# A nanobody interface on the flagellar assembly factor FliW

The target is the flagellar assembly factor FliW from Planctomycetia. Its site combines a stretch of exposed backbone, a hydrophobic patch beside a helix, and an acidic loop.

Target sequence: MLLNSRFLGELNCNDDQVVEFPTGMIGLSSYHQWALIEDPVDHRISWLQSVGSFEIALPLIRPKDEIEQYDVRVSPELLQPLQLADSDRLGVYSVVEAYGLNQICTNLRAPVLINLDRHLGVQVVTNDEQPMQLELIGFAVNFRKSA

Starting nanobody (VHH), 126 residues: QVQLQESGGGLVQAGGSLRLSCAASGSISSVPGKGWYRQAPGKEREFVAGIAFRGRTKYADSVKGRFTISRDNAKNTVYLQMNSLKPEDTAVYYCAVDAYYRYNSVGEDEDDYGYWGQGTQVTVSS

The predicted pose of the binder on its target:
């Protein structure tokens, strides 16, 4: 599938890179299809590029790679859209945001969970005390590549 | 309607083994962790073992090396293999299901478990 991204340019995505979010994303509930793409420069970063909108993409990190003893605690009904089975791989991501001048943060309170084998995703609010703005040292994300 | 049903309790001599099973009804999600608690007469209910959906386990110190927890997620069932049983293991054993899915831990706080079985008696004679 060919996509154009304001942030990533032209993309050739396989069908297995498209993730269905039946309830969408927080603040973006009408966008259900997202391509999961590794950042070409910084492999710690992944992107969710909206299939339906050139202008919408969310940079992600994997919190377990950056934070020792990272965990999430969520109500199980919120995970039903994932159809999670024992053998399925679960990806856990958090959205990266820019705040102020050169401050890059991630929201651990609202993780993005992806069933990597069934290509189903959900964004949930955790039932624990996670920070909404954890600063990421040594990250550089270009939020304005095509602007 | 019973939502959690334990089986496999009974009377056994010290040094013996028992295997407990607990099946959750279809209305209980399979993704939260599952655990076993026990309560001896006159004592508070205590954590015995827990297992996460993805297989991470945790044990009370008093049972490490003797007890093994396992699960079958497709059947929404949890098991406790109890070896080298001692008279102090005599208790009612309760199956429980965590109220939450946890990505990287096993719940130990009794108050976080949302579903409980009726219990099965384990008696270890000397």
């Amino acid at each position: 599938m060919l996509l154009n991204s304001r942030f990533l340019g032209e993309l050739n995505c396989n069908d297995d890179q498209v993730v269905e979010f039946p309830t969408g994303m927080i603040g973006l509930s009408s966008y259900h299809q997202w391509a999961l793409i590794e950042d070409p420069v910084d492999h710690r970063i992944s992107w969710l590029q909206s299939v339906g909108s050139f202008e919408i993409a969310l940079p992600l990190i994997r919190p377990k790679d950056e934070i020792e003893q990272y965990d999430v605690r969520v109500s199980p009904e919120l995970l039903q859209p994932l159809q999670l089975a024992d053998s399925d791989r679960l990806g856990v991501y958090s959205v990266v945001e820019a705040y102020g001048l050169n401050q890059i943060c991630t929201n651990l309170r609202a993780p993005v969970l992806i069933n990597l084998d069934r290509h189903l995703g959900v964004q949930v609010v955790t039932n624990d005390e996670q920070p909404m703005q954890l600063e990421l040292i040594g990250f550089a994300v270009n939020f304005r590549k095509s602007a | 309607q019973v939502q959690l049903q334990e089986s496999g309790g009974g009377l056994v001599q010290a040094g013996g083994s028992l295997r407990l099973s607990c099946a959750a009804s279809g209305s209980i999600s399979s993704v939260p962790g599952k655990g076993w608690y026990r309560q001896a007469p006159g004592k508070e209910r205590e954590f015995v073992a827990g297992i996460a959906f993805r297989g991470r386990t945790k044990y009370a110190d008093s049972v490490k090396g003797r007890f093994t927890i396992s699960r079958d997620n497709a059947k929404n069932t949890v098991y406790l293999q109890m070896n080298s049983l001692k008279p102090e293991d005599t208790a009612v054993y309760y199956c429980a299901v965590d109220a939450y899915y946890r990505y990287n831990s096993v719940g130990e706080d009794e108050d976080d478990y949302g579903y409980w079985g009726q219990g099965t008696q384990v008696t270890v004679s000397s």

All structures and effects on binding described here are computed rather than measured. Residues are numbered sequentially along each chain, not by an antibody scheme. Each step mutates the working design, the best one so far.

Initially, the binder's CDR3 runs along target D71 to V74, CDR1 rests against target P76, and CDR2 meets the target loop from L84 to D88.

## CDR3 and the aromatic contacts

Step 1 is Y103E in CDR3, after which the complex is predicted to be more stable. The glutamate keeps the backbone hydrogen bonds to target D71 and V72 and the contact with V92, while trading contact with K64 for packing against V72. Binder Y101 also reaches target L84. A subtly better seating of the loop may be responsible, though the contacts do not settle this. E103 is carried forward.

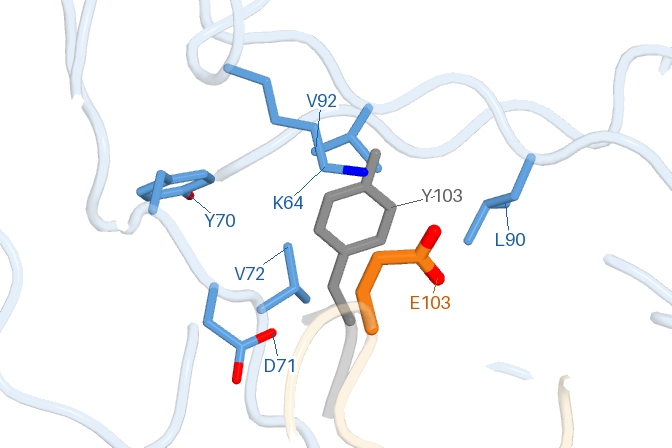
Y103E near target K64, D71, V72 and V92, with the old side chain gray, the new one orange and target residues blue. In every panel, a dashed line is a polar contact in that particular model; a bond that most other predictions lack is treated as absent in the text.

Step 2 combines F53T, Y100M and Y101I, and the variant is predicted to associate far less readily than the working design. Beforehand, binder F53 lies against target L84 to D86, binder Y100 against R73, V74 and N127, and binder Y101 against V74, L79, L84 and L90. The variant cannot be placed reliably. Losing so much aromatic surface is a plausible cause, but no single mutation can be blamed.

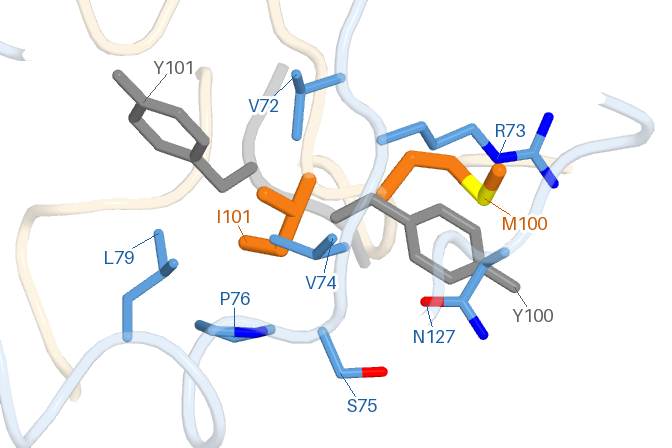
Y101I and Y100M laid onto the earlier design's pose, near target R73, V74, L79 and N127.

## CDR1 and CDR2 around target L84

Step 3 introduces F53W in CDR2, and predicted affinity worsens sharply. Tryptophan still meets target L84 and D86 but exchanges A85 for L90. New polar contacts form elsewhere, while binder S29, Y100 and Y101 lose target P76, N127 and L84, respectively. The larger ring appears to unsettle packing across the site.

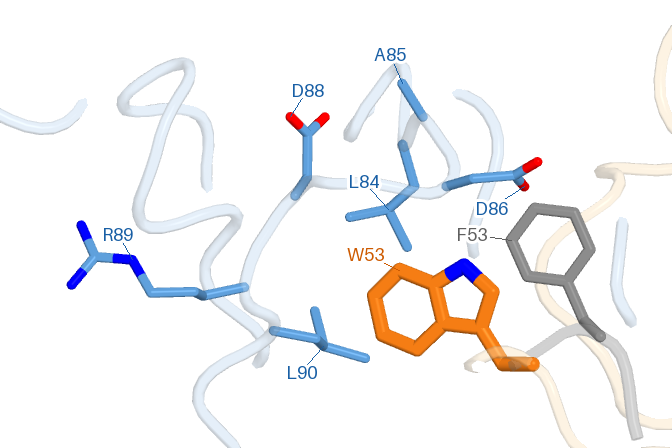
F53W beside target L84, A85, D86 and L90.

In step 4, V31L in CDR1 strengthens the modelled association relative to the working design. Valine only grazes target L79, whereas leucine settles against both L79 and L84. Its extra reach probably buries more of the hydrophobic patch, although binder E103 loses its packing against target V72. L31 is carried forward.

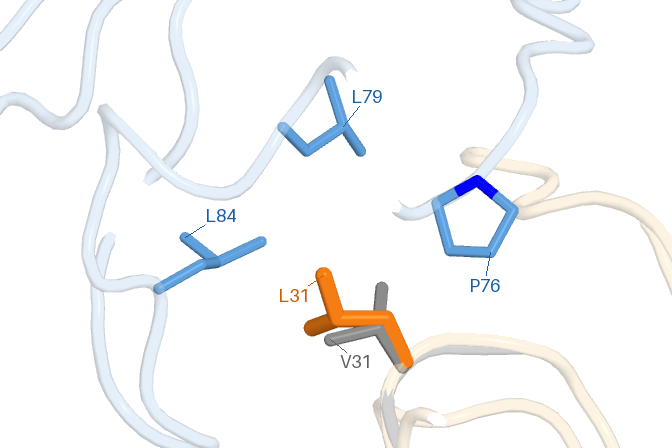
V31L beside target P76, L79 and L84.

In step 5, R54V in CDR2 is predicted to be detrimental to binding. Arginine donates a hydrogen bond to the backbone of target D88. The short, nonpolar valine cannot, and makes no lasting contact. That loss is a likely cause, and binder Y101 also slips off target L84.

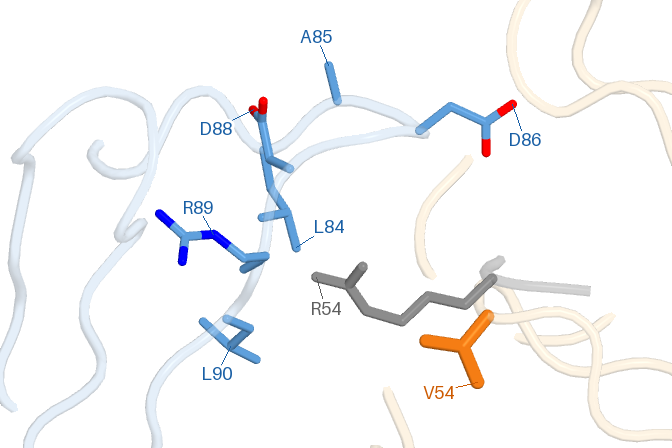
R54V near target D86, D88 and R89.

## The hydrophobic patch and adjoining loop

Following Y101I in step 6, the complex is predicted to be less stable. Isoleucine retains target V74 and L79 but not L84 or L90, and its backbone hydrogen bond moves from V74 to V72. The nanobody shifts: binder S27 arrives at target P76 and E77, while binder S29, L31 and P32 lose contacts. A branched aliphatic side chain seems unable to span the patch as the ring does.

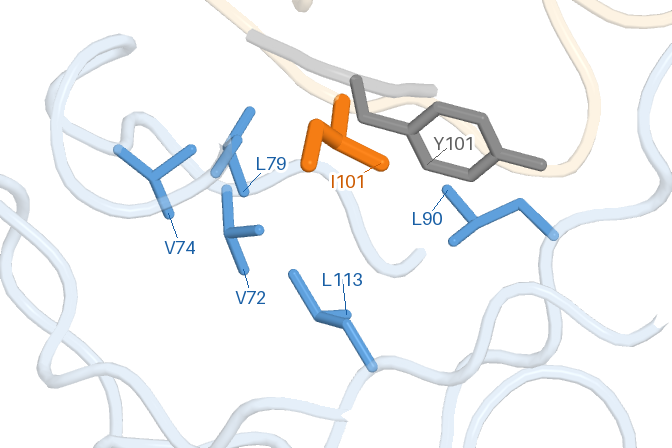
Y101I near target V72, V74, L79 and L90, with the old binder laid onto the new pose.

The step 7 variant, R54Y, is expected to associate about as readily as the working design. Tyrosine preserves the hydrogen bond to the target D88 backbone and adds contact with L84 and L90. Binder Y101, however, loses packing against target V74 and L84, which may offset the gain. R54 stays.

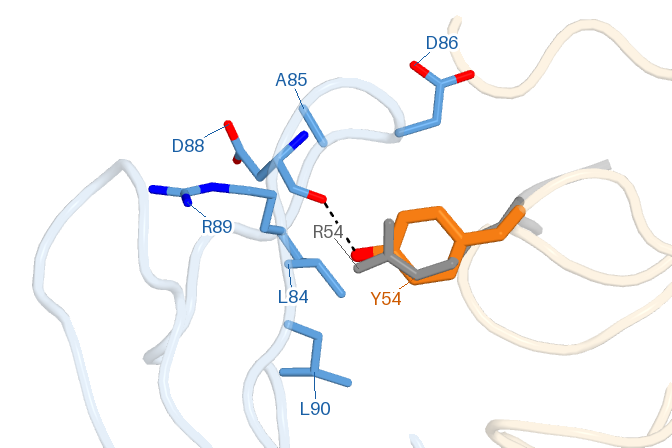
R54Y beside target L84, D88 and L90.

## Contacts at target R73 and the helix

Step 8 introduces D112E in CDR3, and predicted affinity is maintained. Either carboxylate forms a salt bridge with target R73, so the added length seems to matter little. D112 stays.

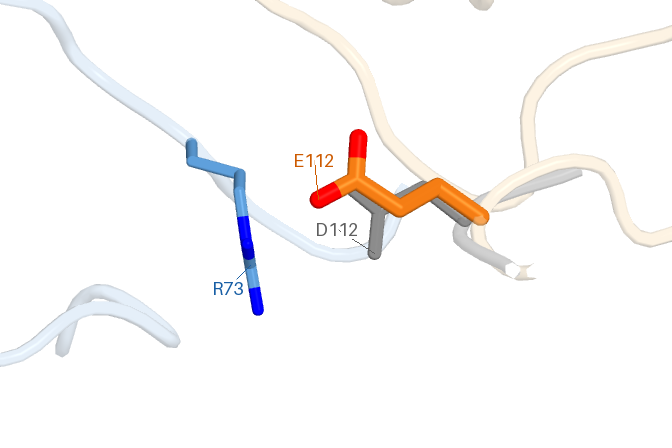
D112E beside target R73.

In step 9, S29L in CDR1 leaves the modelled association essentially unaltered. Serine touches target P76, and leucine extends to E77 and Q80 as well. These polar helix residues may offer little reward for a hydrophobic side chain. S29 stays.

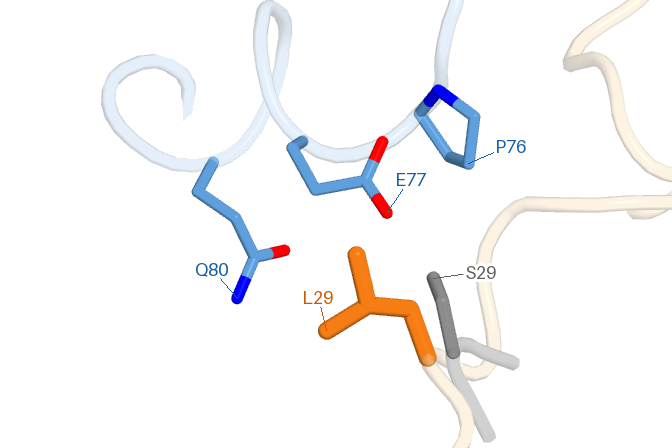
S29L beside target P76, E77 and Q80.

## CDR3 and its neighbouring loops

In step 10, the reversion E103Y is predicted to be neutral for binding. Tyrosine keeps the backbone hydrogen bonds to target D71 and V72 and lies against V72, L90 and V92. Meanwhile, binder R54 loses its bond to target D88, and binder Y101 loses target L84. The advantage of glutamate in step 1 may therefore depend on context, since L31 is now present. E103 stays.

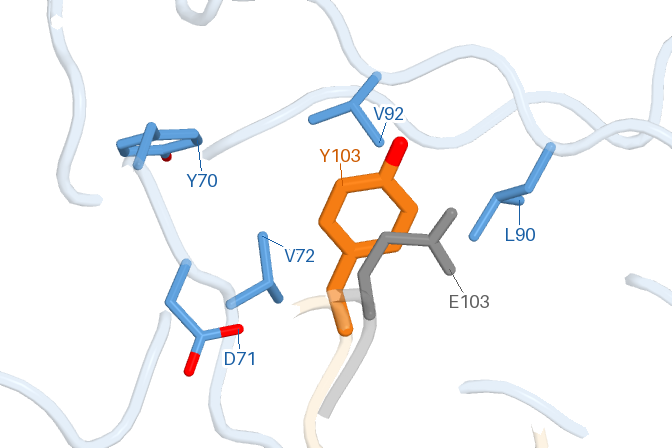
E103Y near target D71, V72, L90 and V92.

Following S29V, F53A and E103D in step 11, the complex is predicted to be far less stable. Binder V29 no longer holds target P76, and binder A53 gives up target L84 to D86. Binder D103 keeps its backbone bonds and gains a salt bridge with target K64, while binder R102 loses packing against target R73. Removing the F53 ring is a plausible cause, but it is not tested alone.

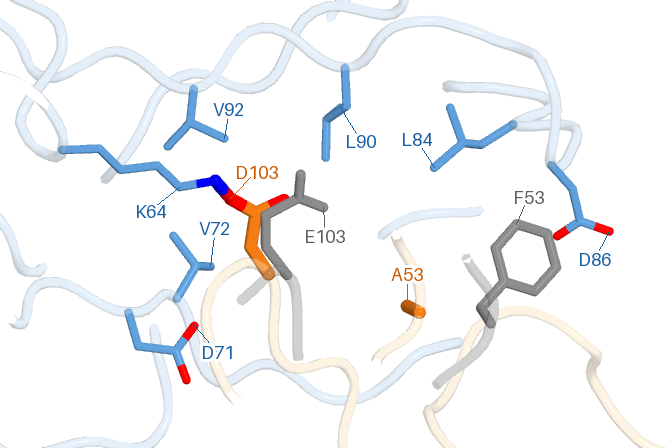
E103D and F53A with target K64, D71, V72, L84 and D86.

The step 12 variant, Y101Q, is predicted to associate far less readily. No dependable placement emerges, so its contacts are unknown. A polar amide is presumably a poor substitute for a ring among target V74, L79, L84 and L90, consistent with the milder loss for the hydrophobic isoleucine.

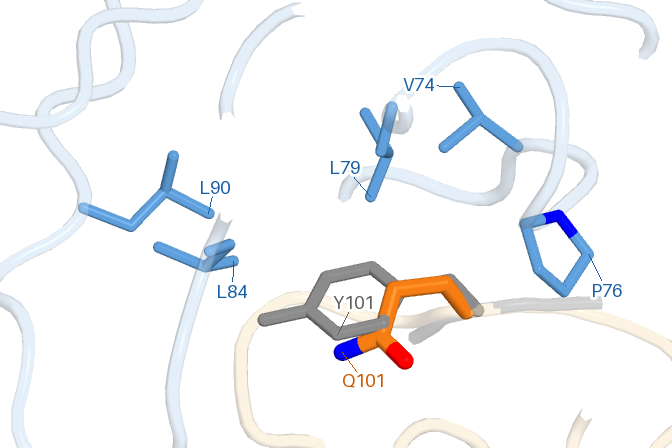
Y101Q with target V74, L79, L84 and L90.

Step 13 introduces F53Y, R54K and S105G, and predicted affinity worsens greatly. Binder Y53 gains hydrogen bonds to target D86 but leaves L84, while binder K54 keeps the bond to the target D88 backbone. Binder G105 loses the serine's hydrogen bond to target D71, and packing by binder Y100, Y101 and N104 also thins. The cost could arise in CDR2, CDR3 or both.

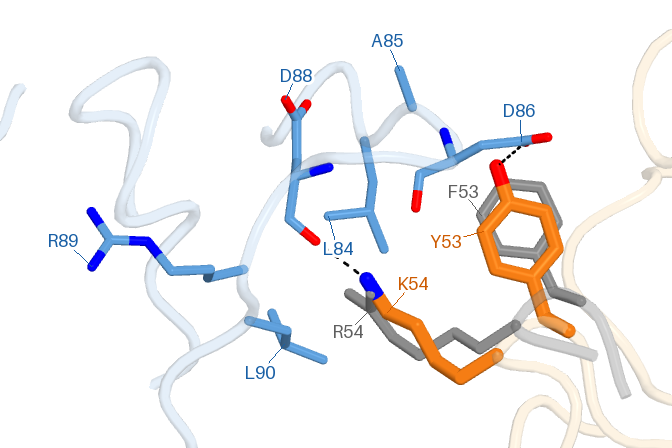
R54K and F53Y beside target L84, A85, D86 and D88.

In step 14, R54I, E103I and D112E greatly weaken the modelled association relative to the working design. The variant has no reliable pose from which to read contacts. Like valine, isoleucine at binder position 54 cannot make the side-chain hydrogen bond to target D88. D112E is neutral alone, and the share due to E103I is unknown.

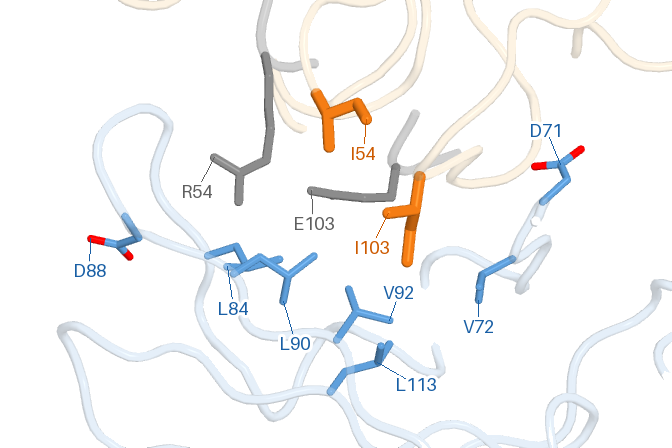
E103I and R54I with target D71, V72, D88 and V92.

In step 15, I28F, P32L and Y101F together are predicted to be beneficial for binding. Binder F28 reaches target P76 and E77, where isoleucine made no lasting contact, and binder L32 maintains the contact with target P76. Binder F101 keeps the tyrosine's backbone bond and hydrophobic partners and adds target V72 and P76. Binder S105 engages target D71 more fully, while binder S29, F53 and R102 each lose some contact. Better nonpolar coverage around target P76 may explain the gain, but the credit cannot be divided. All three mutations are kept.

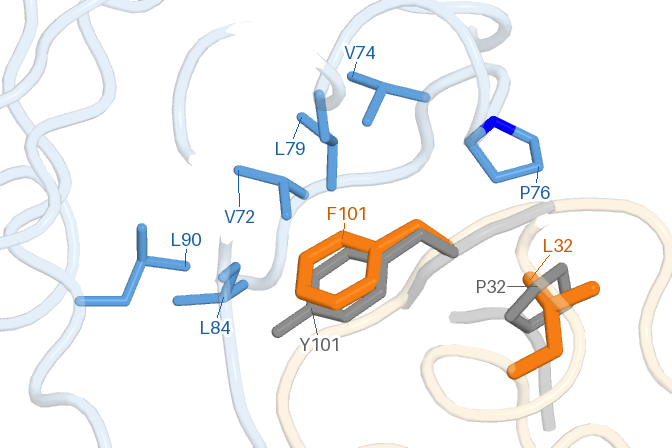
Y101F and P32L among target V72, V74, P76, L79, L84 and L90.

## The whole interface

The best design carries I28F, V31L, P32L, Y101F and Y103E. It is predicted to bind far better than the starting nanobody, and its interface is modelled with confidence.

Final sequence: QVQLQESGGGLVQAGGSLRLSCAASGSFSSLLGKGWYRQAPGKEREFVAGIAFRGRTKYADSVKGRFTISRDNAKNTVYLQMNSLKPEDTAVYYCAVDAYFRENSVGEDEDDYGYWGQGTQVTVSS

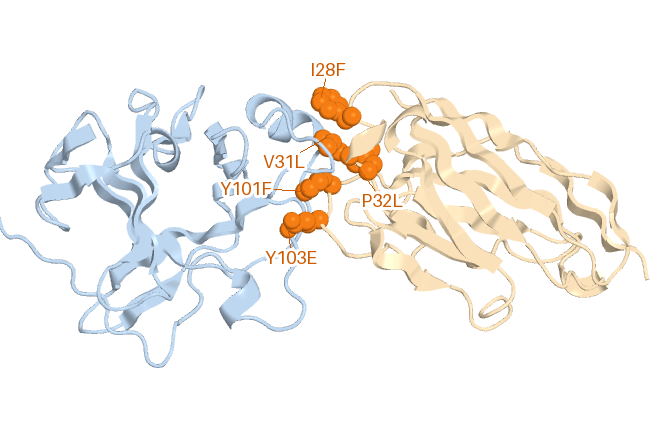
The final complex, with the target pale blue, the binder pale orange and side chains that differ from the start as orange spheres.

The predictions favor a binder that covers the patch formed by target V74, L79, L84 and L90, using an aromatic ring at position 101, leucine at 31 and phenylalanine at 53. Binder F28 and L32 beside target P76 are supported only as a set with F101.

Around this core, the favored designs hydrogen-bond to target D71 through binder positions 103 to 105, with either glutamate or tyrosine at 103 once L31 is present. Binder position 54 suits a long hydrogen-bond donor, such as arginine or tyrosine, that reaches the target D88 backbone. Either acidic residue at 112 pairs with target R73.

The predictions disfavor isoleucine and especially glutamine at 101, the bulk of tryptophan at 53, and a short nonpolar side chain at 54. Added contact alone, as with leucine at 29, brings no predicted gain.